Q: The target is a phage protein from Bacillus, or possibly one domain of it, and the binder is a 92-residue minibinder.

Target: MDILGLDPRALATLGALEYTNRRNKLIEDSEKNIYECKEIKEILQSLPKEKQIEVLENQAHFEAVAKMIEQNNLILLEQMKALQLIQK

Starting binder: SIIEDFKKLIEKIEEAVENGDVEALKELIDADLDPEEKEELIRFLKRAGRPIFRGKDSAYDEFAKQLAKASPKDLIEFLIHLIIQRLVFPNQ

Folding the sequences together gives this model.
């Protein structure tokens, strides 16, 4: 039986890939002194290096969760449209 | 052959995870892949992803898009996570 949205394995698979890509990019950018804005740079660079990495990893986790929600919502929208087409 | 080399890499990763061999995983994560090896790994992961996203084409398209962005190191790390997820979600 098809479920609404994405099943847990699909969500976890998408989340793991997004997290891995995003985490490594954030850390690589940090090593190159590249940040999204000046304020973020100043905040992070005021912290010990180990704490900076923890902050960036948390950011990547939240962004991965946001991506999972976004993709789930897209699937739900597509399913709602398909149900309206079936009503004929 | 490139395909044979990738099969061996994947088998080594699966074996290291099953054995809990952290040092073997570290060595495999640091492996350098040339562009052809990277492309073959991406093709493998796309095939492995199709049943996971069956009937959910937009999510599969996003999955494929993210694979294309990944560095060789990212792909190997993701493969390790994918193997761990099979142990967490054993019903397929």
């Amino acid at each position: 039986m098809d479920i609404l949205g994405l099943d847990p394995r699909a969500l976890a698979t998408l989340g793991a890939l997004e997290y891995t890509n995003r985490r490594n990019k954030l850390i690589e950018d940090s090593e190159k002194n590249i940040y999204e804005c000046k304020e973020i740079k100043e905040i992070l660079q005021s912290l010990p290096k180990e704490k900076q990495i923890e902050v960036l990893e948390n950011q990547a986790h939240f962004e991965a969760v946001a991506k999972m929600i976004e993709q789930n919502n897209l699937i739900l929208l597509e399913q709602m449209k398909a149900l309206q087409l079936i009503q004929k | 052959s490139i395909i044979e080399d990738f099969k061996k890499l994947i088998e080594k990763i699966e074996e290291a995870v099953e054995n809990g061999d952290v040092e073997a995983l570290k060595e495999l994560i640091d492996a350098d892949l040339d562009p052809e090896e990277k492309e073959e790994l991406i093709r493998f992961l796309k095939r492995a992803g199709r049943p996971i996203f069956r009937g959910k084409d937009s999510a599969y398209d996003e999955f494929a898009k993210q694979l294309a962005k990944a560095s060789p190191k990212d792909l190997i790390e993701f493969l390790i996570h994918l193997i761990i997820q099979r142990l967490v979600f054993p019903n397929q």

What surface does the binder cover?

A: A mostly helical one. Along one target helix, Ala10, Ala12, Thr13, Leu14, Ala16 and Leu17 form a largely nonpolar strip, with Arg9 at one end and Asn21 and Asn24 at the other. The site also includes a loop around Leu6 and a helical stretch from Lys67 to Gln79. All structures and outcomes here are computed, not measured.

Q: Each trial changes the baseline, the best binder so far. What do F53L, Q85F and Q92M do in trial 1?

A: Predicted binding is weaker. In the baseline, binder Phe53 rests on target Ala10, Thr13 and Leu14, binder Gln85 hydrogen-bonds to target Thr13 and the Ala12 backbone, and binder Gln92 touches target Arg9. The variant cannot be placed reliably, and no single mutation can be blamed.

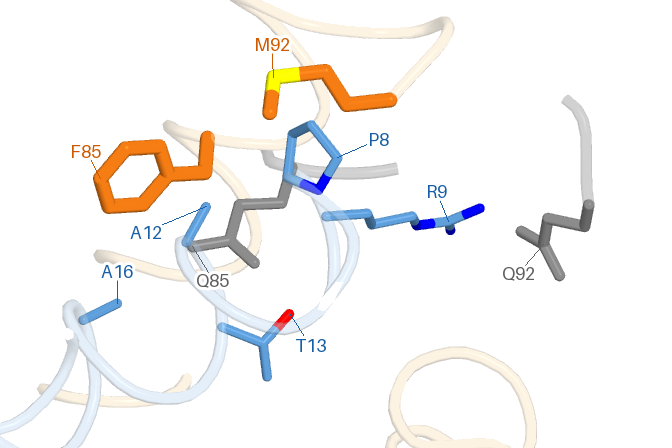
Q85F and Q92M near target Arg9, Ala12 and Thr13, with old side chains gray, new ones orange and target residues blue. Only one of the repeated predictions is pictured each time, with dashes for its possible hydrogen bonds; the text counts only contacts that most of the models share.

Q: And E77Y in trial 2?

A: It is expected to reduce affinity. Binder Glu77 hydrogen-bonds to target Asn24. A bulky ring may fit this polar spot poorly, though the variant's position is too uncertain to tell.

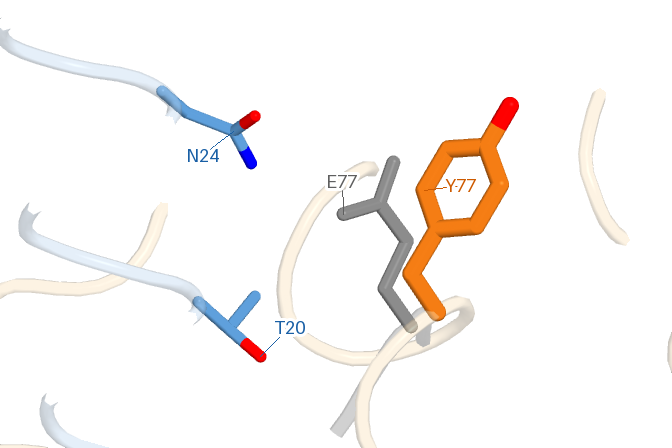
E77Y beside target Thr20 and Asn24.

Q: What about F63L in trial 3?

A: The variant is expected to be a weaker binder. Binder Phe63 lies against target Thr13 and Leu17. No dependable arrangement emerges with leucine, which is also nonpolar but perhaps too small to replace the ring.

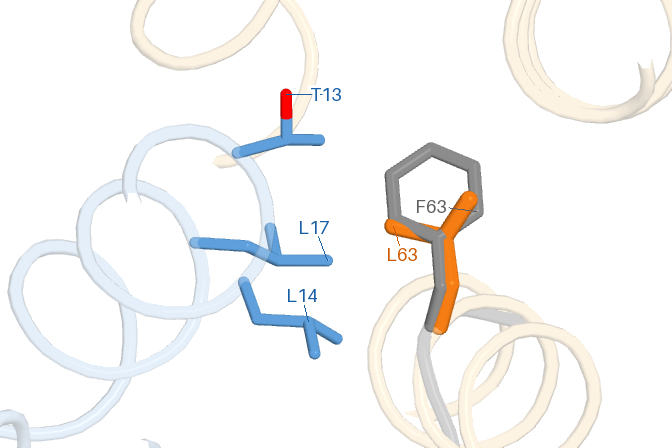
F63L with target Thr13, Leu14 and Leu17.

Q: How does D74N fare in trial 4?

A: Predicted binding is much stronger, and this becomes the baseline. Binder Asp74 hydrogen-bonds to target Asn24. Asparagine keeps that bond, adds one to target Asn21 and settles against Thr20 and Asn24. Its neutral amide can donate as well as accept hydrogen bonds, which probably suits these uncharged polar neighbours better than a carboxylate of similar size.

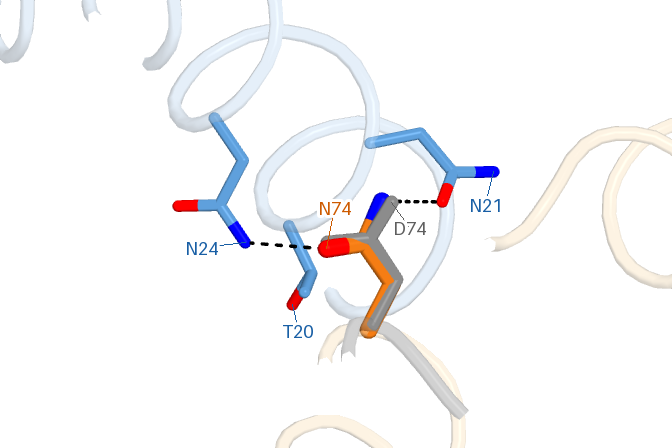
D74N among target Thr20, Asn21 and Asn24.

Q: Trial 5 is R86Q. What happens?

A: The mutation is expected to reduce affinity. Binder Arg86 only grazes target Arg9, as does the glutamine, so the contacts do not explain the result.

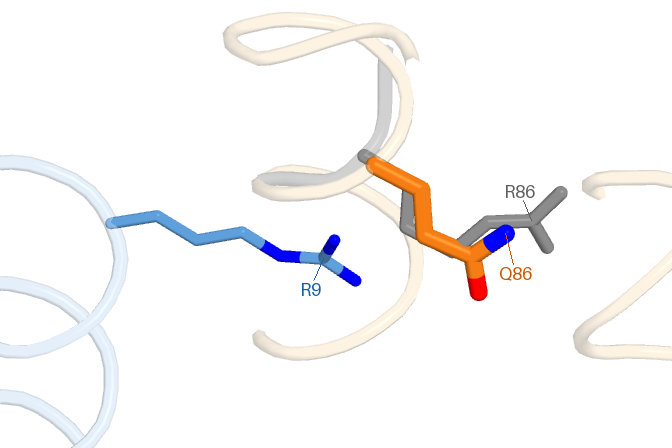
R86Q near target Arg9.

Q: What does N74Q do in trial 6?

A: Predicted binding is far weaker. Binder Asn74 bonds to target Asn21 and Asn24, whereas the glutamine variant has no trustworthy placement. Glutamine carries the same amide one carbon farther out, so reach seems to matter as well as chemistry.

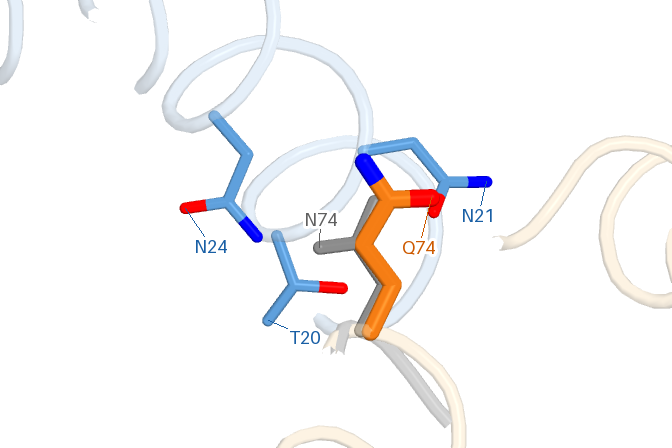
N74Q with target Thr20, Asn21 and Asn24.

Q: And A59K, E77R and F78M in trial 7?

A: This is expected to be a much weaker binder, and its position is unresolved. In the baseline, binder Ala59 sits against target Leu6 and Ile75, binder Glu77 bonds to target Asn24, and binder Phe78 covers target Thr13, Ala16 and Leu17. Charge beside nonpolar residues, a lost bond or a lost ring could each contribute.

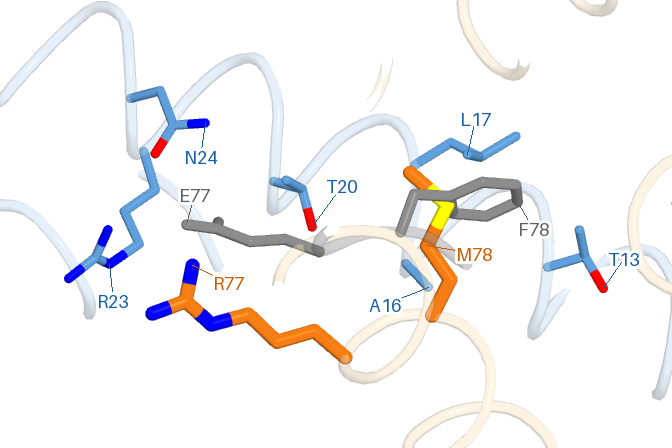
F78M and E77R along target Thr13, Ala16, Leu17 and Asn24.

Q: Trial 8 combines E39K, K56N and N74D. With what result?

A: Predicted binding is much weaker, with no reliable model of the complex. Binder Glu39 has no steady target contact, but binder Lys56 hydrogen-bonds to the backbone of target Ile3 and Gly5 and lies on Leu6 and Ile75. N74D also undoes the favorable mutation of trial 4, a plausible part of the loss.

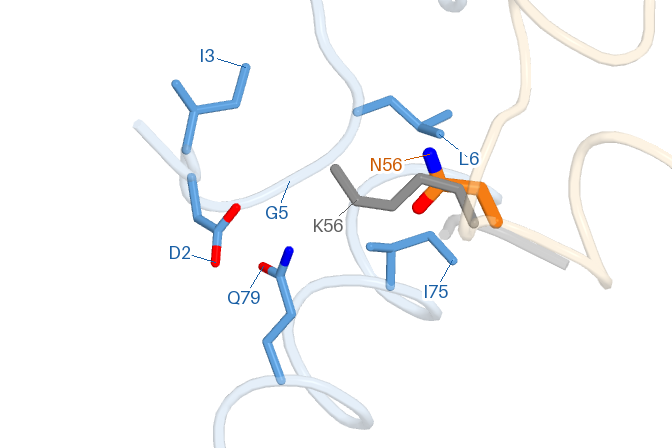
K56N near target Ile3, Gly5, Leu6 and Ile75.

Q: What of I52K, K56S and Q66H in trial 9?

A: Together they are expected to reduce affinity sharply. Besides replacing Lys56, they remove binder Ile52, which rests on target Arg9, Ala10 and Thr13, and binder Gln66, which touches target Leu17 and bonds to Glu18 and Asn21. Lysine at 52 might repel target Arg9, but the new contacts cannot be established.

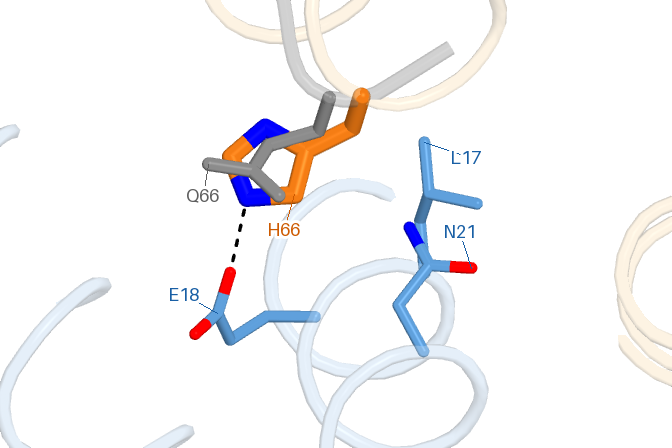
Q66H beside target Leu17, Glu18 and Asn21.

Q: How do K7D, S58R and A70S turn out in trial 10?

A: They are expected to enhance affinity, and all enter the baseline. Binder Ser58 hydrogen-bonds to target Glu78; arginine forms a salt bridge there and also lies against target Leu74. Binder Ala70 only brushes target Asn21, while serine hydrogen-bonds to it. Binder residue 7 makes no lasting contact either way.

Elsewhere, binder Asn74 now nestles against target Asn21 and binder Glu62 is no longer close to the like-charged target Glu18, although binder Gln66 loses its bonds to Glu18 and Asn21. The salt bridge and serine bond are plausible contributors, but neither is isolated.

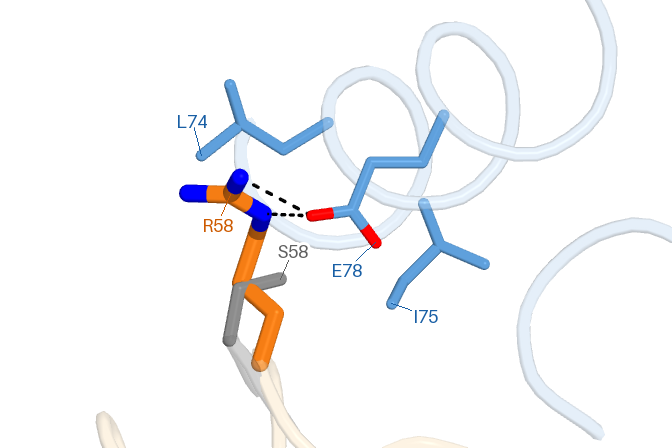
S58R with target Leu74, Ile75 and Glu78.

Q: What does K56N do alone in trial 11?

A: Predicted binding is far weaker. Binder Asn56 still touches target Leu6 but loses Ile75 and the backbone bonds to Ile3 and Gly5, probably because it lacks lysine's reach. Binder Arg58 picks up target Ile75 and binder Phe63 picks up target Leu14, while binder Gln85 slips off target Ala12.

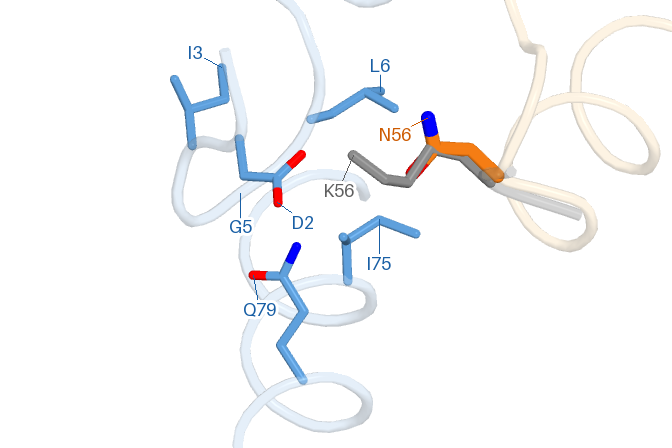
K56N with target Ile3, Gly5, Leu6 and Ile75.

Q: And I29K, Q85I and F89Y in trial 12?

A: The variant is expected to be a stronger binder and becomes the baseline. At binder position 85, isoleucine keeps glutamine's contact with target Ala12 but gives up the bond to Thr13. Binder Tyr89 lies on target Pro8 and Arg9 just as phenylalanine does, and binder residue 29 has no steady target contact in either form. A nonpolar side chain may suit Ala12 better, but the contacts do not clearly explain the gain.

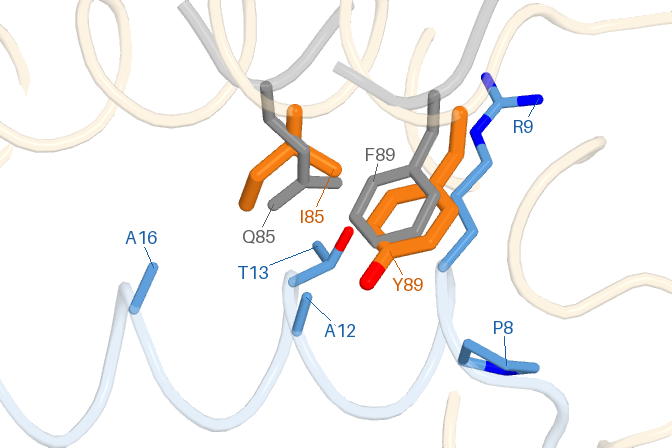
Q85I and F89Y along target Pro8, Arg9, Ala12 and Thr13.

Q: Trial 13 brings S1N, K56N and N91D. What follows?

A: Predicted binding is weaker. Binder residue 1 makes no stable contact before or after, while binder Asp91 gains a backbone hydrogen bond with target Arg9. Binder Asn56 again keeps only target Leu6, losing Ile75 and the loop bonds, which makes it the likeliest cause.

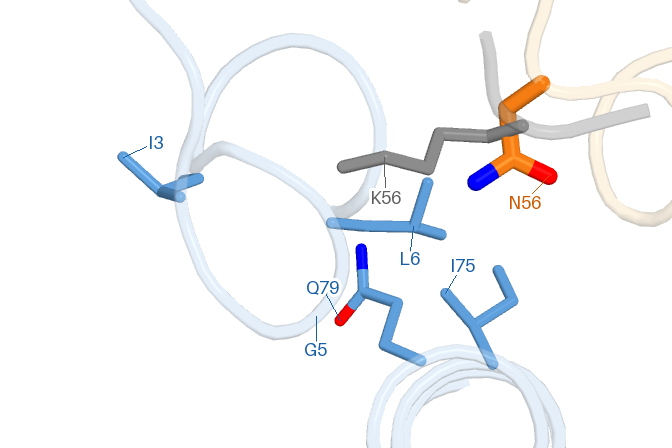
K56N beside target Ile3, Gly5, Leu6 and Ile75.

Q: What about F53L, K56A and A59I in trial 14?

A: They are expected to reduce affinity greatly. Binder Leu53 keeps target Ala10 and Leu14 but loses Thr13. Binder Ala56 makes no loop bonds and scarcely reaches target Leu6 or Ile75. Binder Ile59 trades alanine's contact with target Leu6 for Leu14, Gln71 and Ile75.

Binder Gln66 regains its bond to target Glu18, but binder Arg58, Glu62 and Phe63 come away from target Leu74, Gln71 and Thr13, respectively. The larger residue at 59 may shift the helix, though its effect cannot be separated from the others.

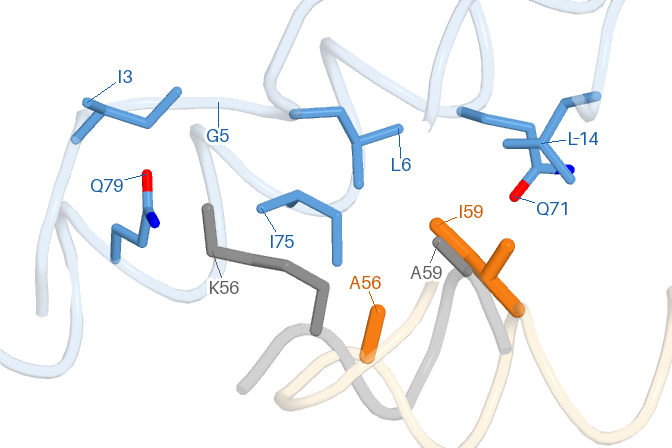
A59I and K56A among target Leu6, Leu14, Gln71 and Ile75.

Q: How does K56N alone fare on this baseline in trial 15?

A: It is expected to be a weaker binder. This time binder Asn56 touches both target Leu6 and Ile75, yet still lacks the backbone bonds to Ile3 and Gly5. That suggests lysine's reach to the target backbone matters beyond its packing.

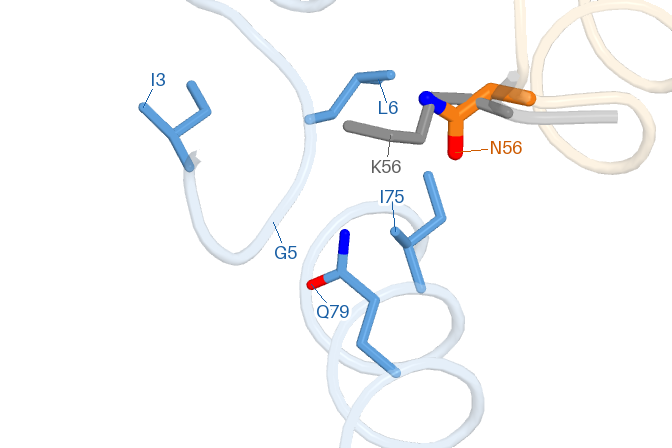
K56N against target Ile3, Gly5, Leu6 and Ile75.

Q: And F53Y, E62A and R86K in trial 16?

A: Predicted binding is much weaker, and the variant cannot be positioned with confidence. Tyrosine adds a hydroxyl where binder Phe53 meets target Ala10, Thr13 and Leu14. Alanine cannot make binder Glu62's salt bridge to target Lys67, and lysine at 86 keeps a positive charge like that of the nearby target Arg9. The first two seem likelier causes, but neither is tested alone.

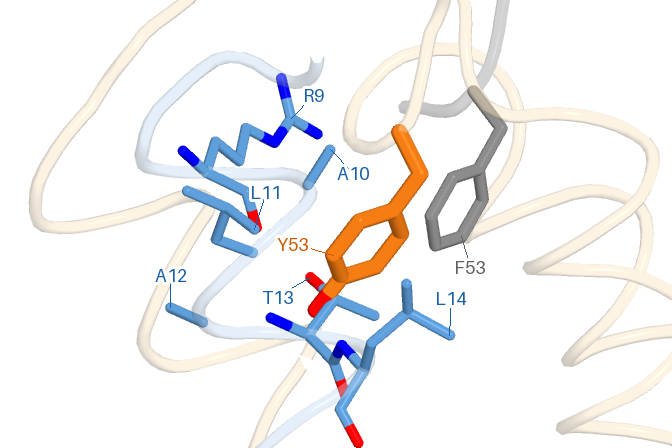
F53Y, with the variant laid onto the earlier design's pose, near target Ala10, Thr13 and Leu14.

Q: Which design is best overall?

A: The one from trial 12, carrying K7D, I29K, S58R, A70S, D74N, Q85I and F89Y. Its interface is confidently modelled, and its predicted binding is far stronger than the starting binder's.

Final binder: SIIEDFDKLIEKIEEAVENGDVEALKELKDADLDPEEKEELIRFLKRAGRPIFRGKDRAYDEFAKQLAKSSPKNLIEFLIHLIIIRLVYPNQ

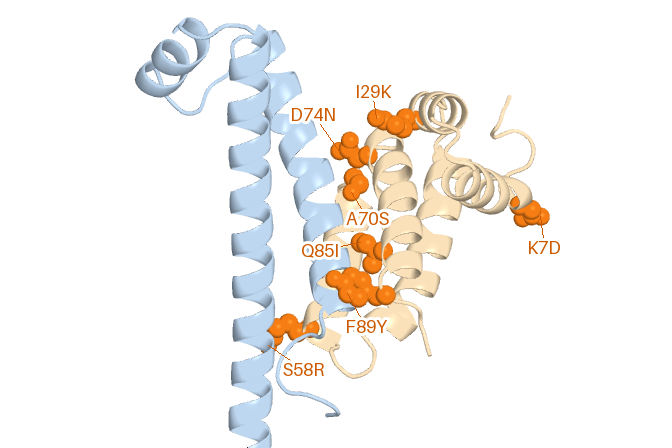
The final complex, with the target pale blue, the binder pale orange and side chains that differ from the start as orange spheres.

Q: What does this target want from a binder?

A: The predictions favor nonpolar cover over the central strip, supplied by binder Ile52, Phe53, Phe63, Leu67, Phe78 and Ile85, with precisely sized polar groups around it. The clearest preferences are binder Asn74, a short neutral amide facing target Asn21 and Asn24, and binder Lys56, long enough to reach the target's loop backbone. Binder Arg58 and Glu62 complement target Glu78 and Lys67, binder Ser70 bonds to target Asn21, and binder Tyr89 covers target Pro8 and Arg9, though their individual contributions are untested.

The predictions disfavor shortening binder Lys56, putting aspartate or glutamine at 74, shrinking Phe63 to leucine and replacing Glu77 with tyrosine. They also favor arginine over glutamine at binder position 86, despite the like charge of target Arg9 nearby.